Antibody substitutions against a Thermoprotei transcriptional regulator

The target, a transcriptional regulator from Thermoprotei or possibly one domain of it: MGLVSSLSDKVAEVLSSKTRVKILKLLCEHGSLNISAIVRLTKLNHKVVKKGLQYLIEQGVIYEISLGRVKTYRLNPANPVARVIYELFTS

The starting antibody Fv, with heavy and light chains each numbered sequentially: VH: QVQLQQPGAELVKPGASVKLSCKASGYTFTRYFMNWVKQRPGQGLEWIGNILERFDYTNYNERFKSKATLTVDTSSSTAYMQLSSLTSDDSAVYYCARLGMLSPSSSYWGQGTLVTVSA VL: EIVMTQAAPSVPVTPGESVSISCRSSKSLSDSIVGSLLYWFLQRPGQSPQLLIYRVSNRASGVPDRFSGSGSGTAFTLRISRVEAEDVGVYYCLQLHDTPLTFGAGTKLELK

Predicted complex (target, then binder):
């Protein structure tokens, strides 16, 4: 359990991994992507990407959408951490 | 130049609905939140909700969930807010606004639409 | 919901004087990296709101340096030195931390 005392501390924790930064930049640019697209575009292995996605889901920064057997991932704009991250990467 | 263009006024009857428009230009419309803000005559500003087309995301202030519906038309770069079941309490100026969070940030506001609900 | 309180509904001022406008939040707006997401707007008579200050203390483009912001936690201040006639209007604080986004009730700056 990570105790987050401020918005800034949570943002810094989320962005402390190069994997998570790469994933978040793609989702900010494309809106939503499935894991195969994320793996291809980041050039990271599948296990590393899946671990990064799981962390971001657990923190509420992204969420997963299932369309049949296809799973896509999207930034969660209801989360202020996600909104700050989005603004950083769209400006 | 970023511009948000709103009609100046709408006169509507109680019980009716109205659909307010906000036409955006000068930026990539789908990449930024569009916010809607209510201001009753002589009173302060109240946030209604926002919409972000890129994520198909809409968020409402709970006080407005049953009153307002936010939509967009990407082909015309226009945001819409429909207000339903109008009463005199809905008489106000309604602004659309882009609100930046980080540096360099600037806000961009429409000129506002005065909605008057009158029998 | 974060409640933003501007205790003074109006402040009379003589041109050339300096004034301060207060805003308090019901929750701490602390942030060690991006600052507090606290913003000041001016609404001049008959006009839309105009951004003056973003993230507590940063002036928006084109805002004169006689406007300055300060504060942290739950207490924030907008200071206007050498007030001019064009500064008349209603000043609002806004927090962008949590939805619903919330404004203070406004403080009207009036010439004596």
């Amino acid at each position: 359990m990570g105790l987050v005392s401020s918005l800034s501390d949570k943002v810094a924790e989320v962005l402390s991994s190069k994997t998570r930064v790469k994933i978040l930049k793609l989702l900010c640019e494309h809106g939503s992507l499935n894991i195969s697209a994320i793996v291809r575009l980041t050039k990271l292995n599948h296990k590393v990407v899946k671990k990064g996605l799981q962390y971001l889901i657990e923190q509420g920064v992204i969420y997963e959408i299932s369309l049949g057997r296809v799973k896509t991932y999207r930034l969660n704009p209801a989360n202020p951490v996600a909104r700050v991250i989005y603004e950083l990467f769209t400006s | 130049q970023v511009q948000l263009q709103q009609p100046g006024a709408e006169l509507v009857k109680p019980g009716a609905s109205v659909k307010l428009s906000c036409k955006a230009s000068g930026y990539t419309f789908t990449r930024y939140f569009m916010n809607w803000v209510k201001q009753r005559p002589g009173q302060g500003l109240e946030w209604i909700g926002n919409i972000l087309e890129r994520f198909d995301y809409t968020n409402y202030n709970e006080r407005f969930k049953s009153k307002a519906t936010l939509t967009v038309d990407t082909s015309s770069s226009t945001a819409y807010m429909q207000l339903s079941s109008l009463t005199s309490d809905d008489s106000a100026v309604y602004y659309c606004a882009r609100l930046g969070m980080l540096s360099p940030s600037s806000s961009y506001w429409g000129q506002g639409t005065l909605v008057t609900v009158s029998a | 919901e974060i409640v933003m309180t501007q205790a003074a509904p109006s402040v009379p001022v003589t041109p050339g004087e300096s004034v301060s406008i207060s805003c308090r939040s019901s929750k701490s707006l602390s942030d060690s990296i991006v600052g507090s997401l606290l913003y000041w707007f001016l609404q001049r008579p008959g006009q839309s709101p105009q951004l003056l200050i973003y993230r507590v203390s940063n002036r928006a483009s084109g805002v004169p340096d006689r406007f300055s912001g300060s504060g942290s936690g739950t207490a924030f201040t907008l200071r206007i030195s050498r007030v001019e006639a064009e500064d008349v209007g209603v000043y609002y604080c806004l927090q962008l931390h949590d939805t619903p986004l919330t404004f203070g009730a406004g403080t009207k700056l009036e010439l004596k």

Every structure and binding outcome described here was computed, not measured.

The first step combined heavy Phe33Arg + heavy Met101Trp + light Asp31Thr. Heavy Phe33 had packed against target Pro77 and Arg83, while heavy Met101 lay against target Arg83, Val84 and Glu87 and formed a backbone hydrogen bond to Glu87. Light Asp31 only grazed target Ser8. The variant ranked far lower and was dropped. It could not be placed reliably on the target. Charge repulsion near target Arg83 or crowding by tryptophan may have contributed, but neither was tested alone.

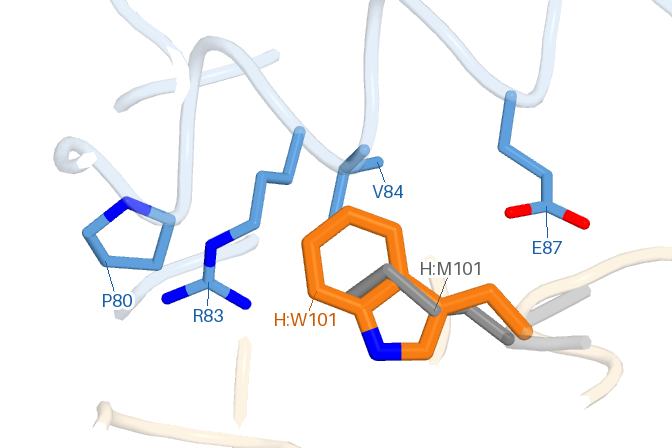
Heavy Met101Trp, laid onto the earlier pose near target Arg83, Val84 and Glu87, with the old side chain gray, the new one orange and target residues blue. Dashes in these pictures mark polar contacts in a single prediction; the text counts only contacts that most of the models share.

Heavy Leu52Phe enlarged a CDR-H2 side chain that rested on target Tyr86. It was predicted to destabilize the complex, so leucine stayed. The ring still met Tyr86, but light Ser32 lost its backbone hydrogen bond to target Ser8, perhaps through a small shift in the pose.

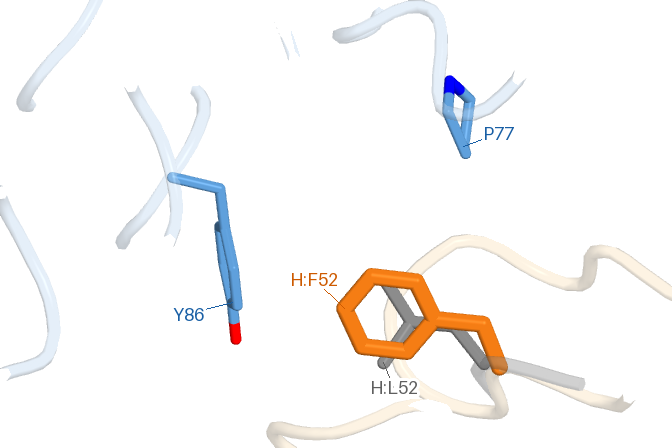
Heavy Leu52Phe beside target Pro77 and Tyr86.

Next came heavy Arg54Leu. The arginine had hydrogen-bonded to the backbone of target Cys28 and Glu29 and leaned on Glu29. The ranking hardly moved, and the starting design remained the running best. Leucine settled against target Gly31 and Tyr86, heavy Arg31 took over the backbone hydrogen bonds, and heavy Asp56 gained a salt bridge to target Arg74. These gains plausibly offset the loss.

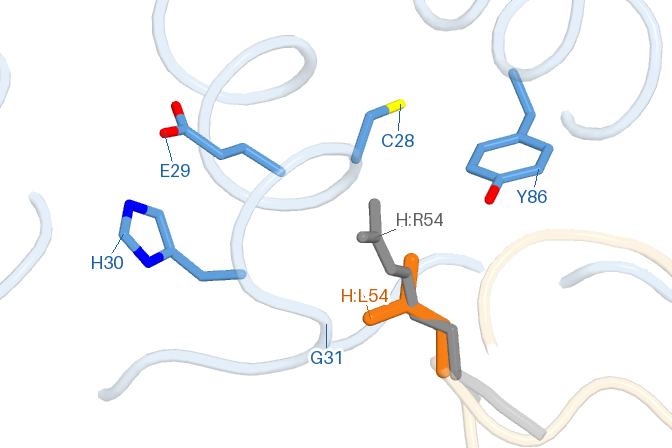
Heavy Arg54Leu near target Cys28, Glu29, Gly31 and Tyr86.

In heavy Asn59Trp + light Thr99Val, the asparagine had no lasting target contact and the threonine, in CDR-L3, just brushed target Arg83. The pair outperformed the starting design in silico and became the running best. Light Val99 packed on target Ala78, while heavy Trp59 made no stable contact. Heavy Phe55 also reached target Leu27, though light Ser32 lost its bond to target Ser8. Exchanging a hydroxyl for a methyl should suit an alanine neighbor, but the tryptophan may have helped indirectly.

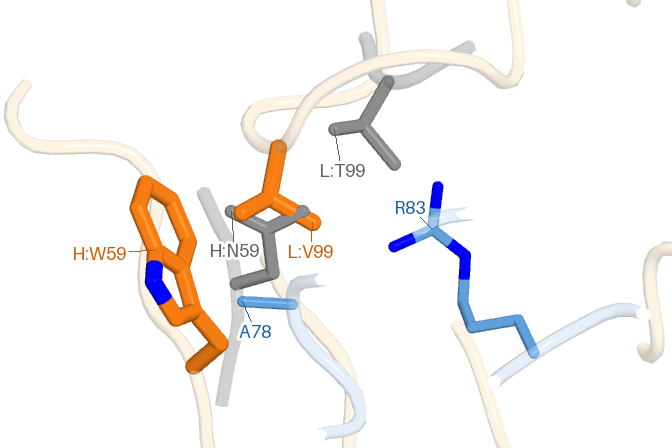
Light Thr99Val + heavy Asn59Trp, with target Ala78 and Arg83.

The following step was light Ser32Gln + light Leu96Tyr. The serine now had no consistent partner, whereas the leucine's backbone hydrogen-bonded to target Arg83. By the model, this variant was less likely to bind, and it was set aside. Light Gln32 made a backbone hydrogen bond to target Ser8, and the heavy Asp56 salt bridge appeared, but light Tyr96 scarcely reached target Arg83. Heavy Arg31 and Phe55 also lost their packing on target Thr90 and Leu27, respectively. The bulky tyrosine may have displaced the backbone that held Arg83.

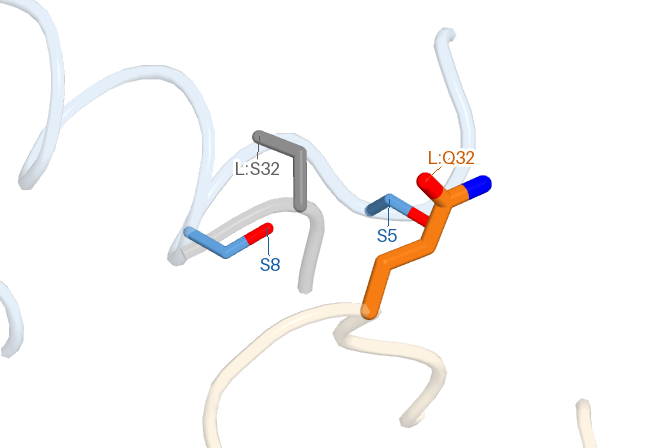
Light Ser32Gln near target Ser5 and Ser8, with the old binder laid onto the new pose.

Heavy Arg54Leu returned in heavy Arg54Leu + light Val34Ile + light Ser36Ala. The arginine still bonded to the backbone of target Cys28 and Glu29 and packed on Glu29 and Tyr86; neither CDR-L1 residue had a persistent contact. This trio ranked higher and was carried forward. Heavy Leu54, Arg31 and Asp56 made the same new contacts as in the earlier Arg54Leu step, while the packing on target Thr90 and Leu27 noted above was lost. Light Ile34 reached target Leu7, and light Ala36 remained unengaged. Since Arg54Leu alone had been neutral in the starting design, isoleucine's extra nonpolar reach is a plausible, though unisolated, source of the gain.

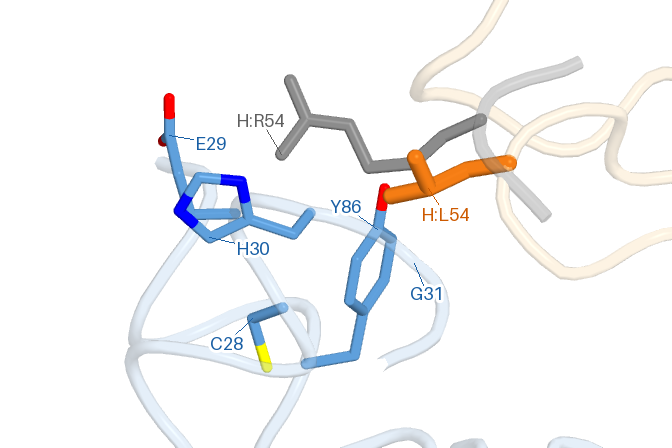
Heavy Arg54Leu among target Cys28, Glu29, His30, Gly31 and Tyr86.

Light Val99Ile lengthened the side chain that sat on target Ala78. Predicted stability was essentially unchanged, and valine was kept. Isoleucine packed on target Arg83 instead, while heavy Tyr57 left target Ala78 and the heavy Asp56 salt bridge disappeared. The added carbon seemed to redistribute contacts without improving the fit.

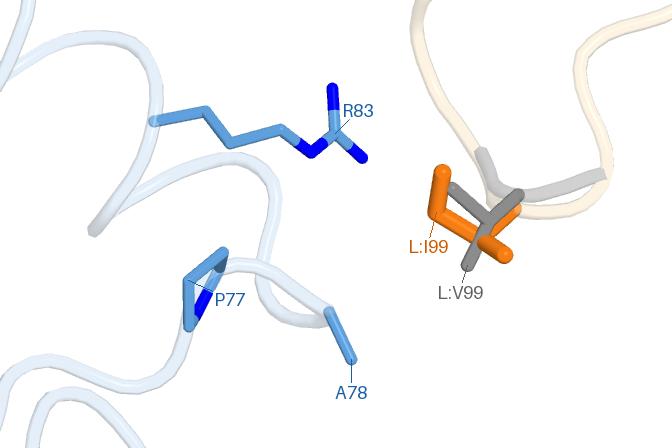
Light Val99Ile near target Pro77, Ala78 and Arg83.

Heavy Tyr57Phe + heavy Met101Leu followed. The tyrosine covered target Pro77 and Ala78; the methionine packed on target Arg83 and bonded through its backbone to target Glu87. The pair performed on a par with the running best and was not adopted. Both replacements kept these contacts, suggesting that neither the hydroxyl nor the sulfur was essential.

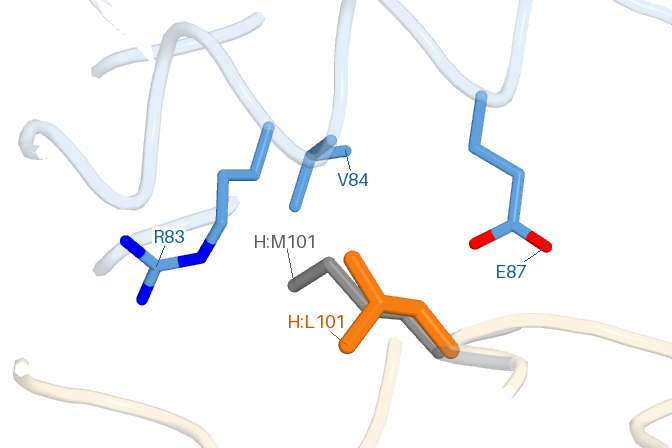
Heavy Met101Leu with target Arg83, Val84 and Glu87.

Another step joined heavy Leu54Phe + heavy Leu102Gly + light Asp98Pro. Heavy Leu54 lay on target Gly31 and Tyr86. Heavy Leu102, in CDR-H3, packed on target Glu87 and Leu88 and made a backbone hydrogen bond to Glu87, while light Asp98 skimmed target Pro80 and Arg83. The variant underperformed badly in silico and was discarded. No dependable binding pose emerged. Glycine removes a packing side chain, proline restricts the backbone and phenylalanine needs more room, so any of them could have been responsible.

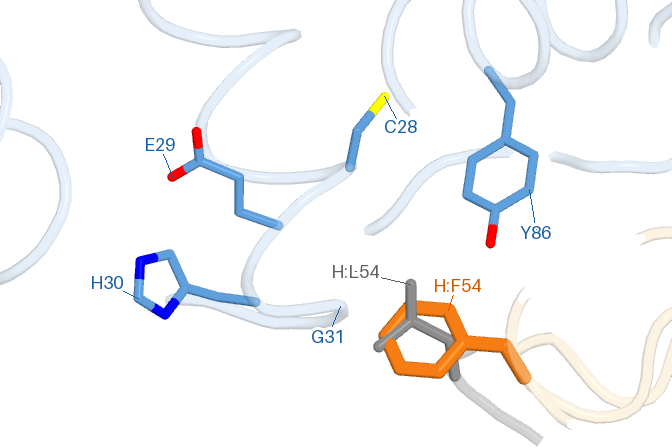
Heavy Leu54Phe near target Cys28, Glu29, Gly31 and Tyr86.

Light His97Leu replaced a CDR-L3 residue that held target Arg83 through a backbone hydrogen bond. The substitution was predicted to stabilize the complex and entered the running best. Leucine preserved that bond and added packing on target Pro80, whose nonpolar ring probably suits an aliphatic neighbor. CDR-L1 also drew in: light Asp31 hydrogen-bonded to target Ser6 and packed on target Leu7, and light Ile34 reached target Val84.

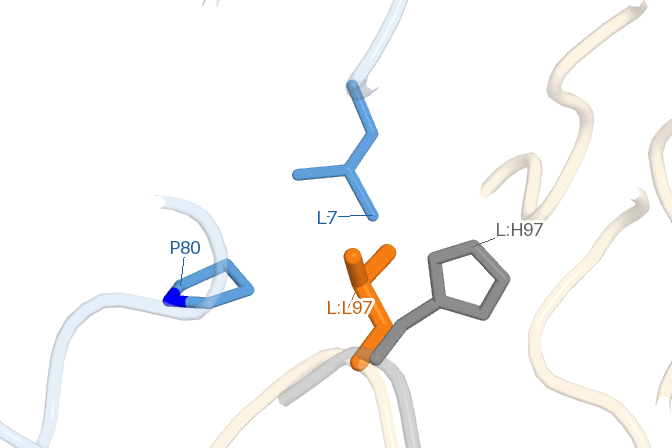
Light His97Leu with target Leu7 and Pro80.

Further along CDR-L3, light Leu101Phe changed a residue with no regular target contact. The model judged this variant more likely to bind, and it was retained. Phenylalanine packed on target Arg83, although heavy Phe33 left that residue and heavy Phe55 stopped packing on target Arg74. The larger ring probably bridged a gap, and aromatic faces generally pair well with arginine.

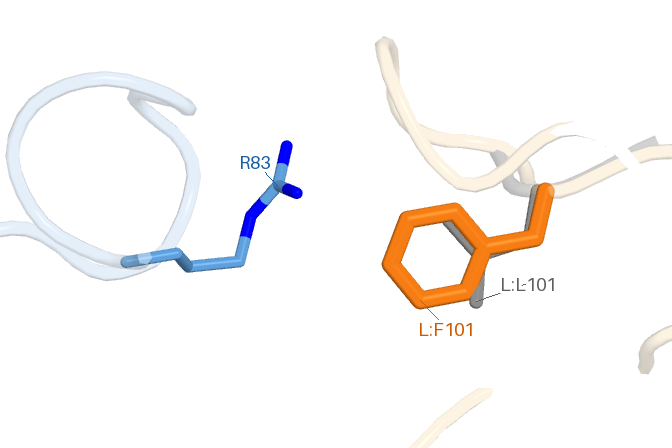
Light Leu101Phe beside target Arg83.

Heavy Leu52Phe + heavy Tyr57Phe revisited CDR-H2. The leucine touched target Tyr86, and the tyrosine packed on target Pro77 and hydrogen-bonded to the backbone of target Ala78. The pair ranked about level, leaving the running best in place. Heavy Phe52 spanned target Pro77 and Tyr86, and heavy Phe57 packed on target Pro77 and Ala78. Heavy Phe33 regained target Arg83, and the CDR-H2 backbone bonded to target Tyr63 instead of Arg74. CDR-H3 lost a hydrogen bond to target Glu87 and its packing on target Leu88, so gains and losses apparently canceled.

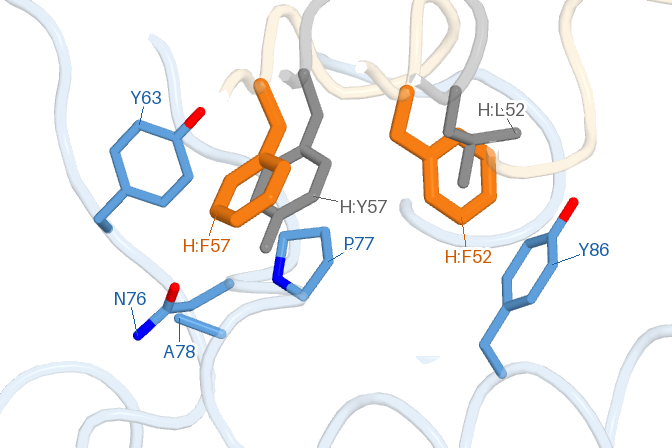
Heavy Tyr57Phe + heavy Leu52Phe near target Tyr63, Pro77, Ala78 and Tyr86.

With heavy Arg31Lys, the old CDR-H1 residue had bonded to the backbone of target Cys28 and Glu29 and, through its own backbone, to target Tyr86. No clear change in stability was predicted, and arginine stayed. Lysine kept only the Tyr86 bond, which suggests that the side-chain hydrogen bonds contributed little.

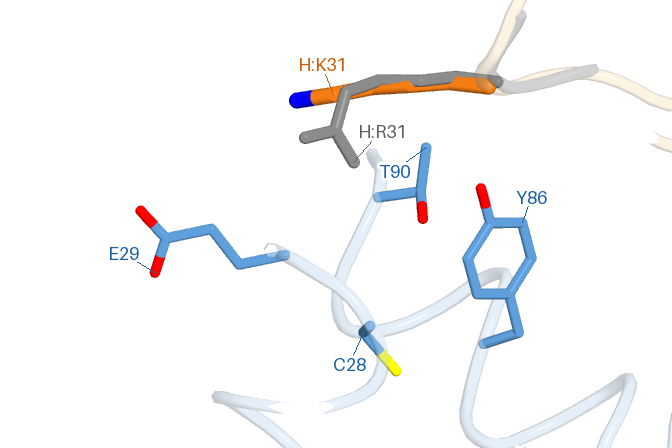
Heavy Arg31Lys with target Cys28, Glu29, Tyr86 and Thr90.

Heavy Phe33Asp + light Leu29Ile altered a ring lying on target Pro77 and a leucine with no sustained contact. By the model, binding was about as likely as before, and the pair was not kept. Neither new residue engaged the target. Heavy Leu52 moved from target Tyr86 to Pro77, possibly covering for the missing ring. Heavy Phe55 packed on target Arg74 and switched its backbone bond to target Tyr63, while heavy Leu102 left target Leu88.

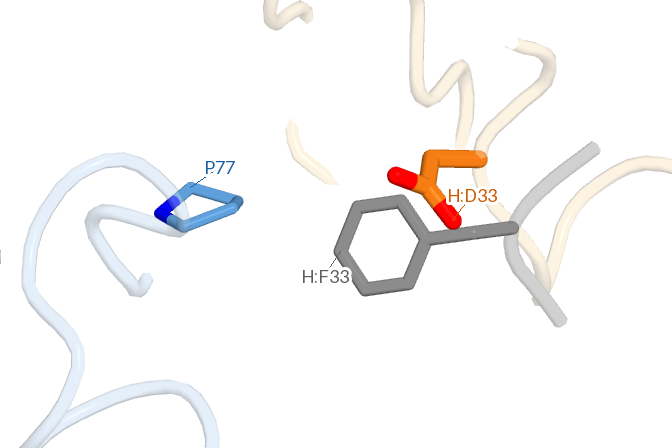
Heavy Phe33Asp beside target Pro77.

Heavy Leu52Phe + heavy Tyr57Phe + heavy Met101Leu were then combined. As before, heavy Leu52 touched target Tyr86, heavy Tyr57 held target Pro77 and Ala78, and heavy Met101 held target Arg83 and Glu87. This variant roughly matched the running best in silico and did not replace it. The new rings again packed around target Pro77. Heavy Leu101 kept its backbone bond and spread over target Arg83, Val84 and Glu87, and heavy Phe33 regained Arg83, but heavy Leu102 lost target Leu88. Once more, contacts seemed to be traded for no net benefit.

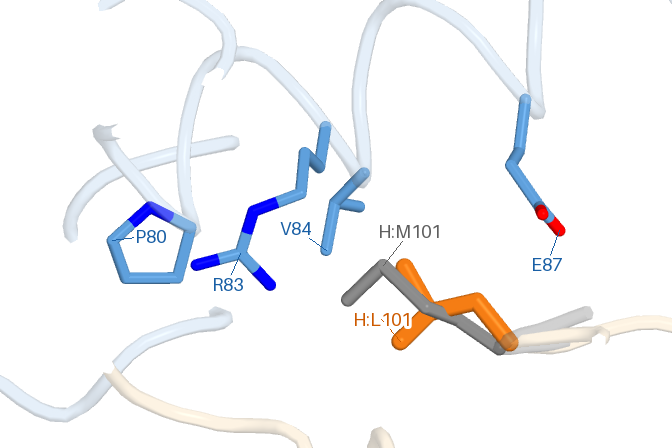
Heavy Met101Leu among target Pro80, Arg83, Val84 and Glu87.

The best design overall carried heavy Arg54Leu + heavy Asn59Trp + light Val34Ile + light Ser36Ala + light His97Leu + light Thr99Val + light Leu101Phe. It ranked far higher than the start, with a confidently predicted interface.

Its sequence: VH: QVQLQQPGAELVKPGASVKLSCKASGYTFTRYFMNWVKQRPGQGLEWIGNILELFDYTWYNERFKSKATLTVDTSSSTAYMQLSSLTSDDSAVYYCARLGMLSPSSSYWGQGTLVTVSA VL: EIVMTQAAPSVPVTPGESVSISCRSSKSLSDSIIGALLYWFLQRPGQSPQLLIYRVSNRASGVPDRFSGSGSGTAFTLRISRVEAEDVGVYYCLQLLDVPFTFGAGTKLELK

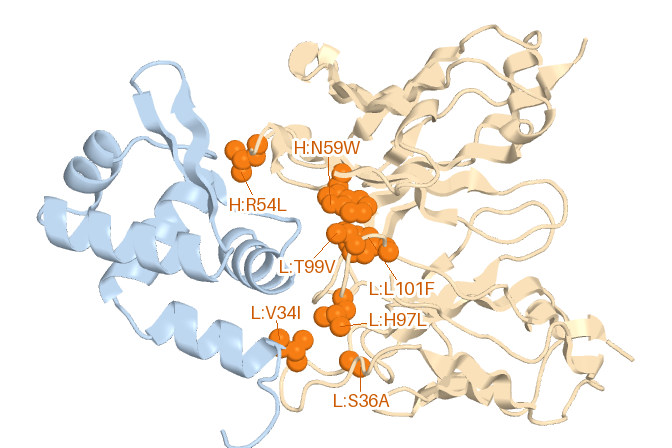
The whole final complex, with the target pale blue, the binder pale orange and side chains that differ from the start as orange spheres.

For this target, the predictions favor nonpolar packing around preserved backbone hydrogen bonds. On the light chain, they favor leucine at 97 against target Pro80 and an aromatic ring at 101 against target Arg83, each supported by a single substitution, with the backbones of 96 and 97 holding Arg83. Aliphatic residues at light 34 and 99, facing target Leu7 and Ala78, were favored within combinations, and light Asp31 supplied hydrogen bonds around target Ser6 and Ser8.

On the heavy chain, the modelled interface rested on leucines at 52 and 54 against target Tyr86, aromatic rings at 55 and 57 against target Pro77, and Asp56 paired with target Arg74. Methionine or leucine at heavy 101 and leucine at heavy 102 covered the target helix from Arg83 to Leu88, while heavy 31 accepted either arginine or lysine. The predictions give no reason to enlarge heavy 52 or light 99 further. They also advise caution with arginine at heavy 33, phenylalanine at heavy 54, tryptophan at heavy 101, glycine at heavy 102, tyrosine at light 96 and proline at light 98, although each appeared only in a combination that ranked lower.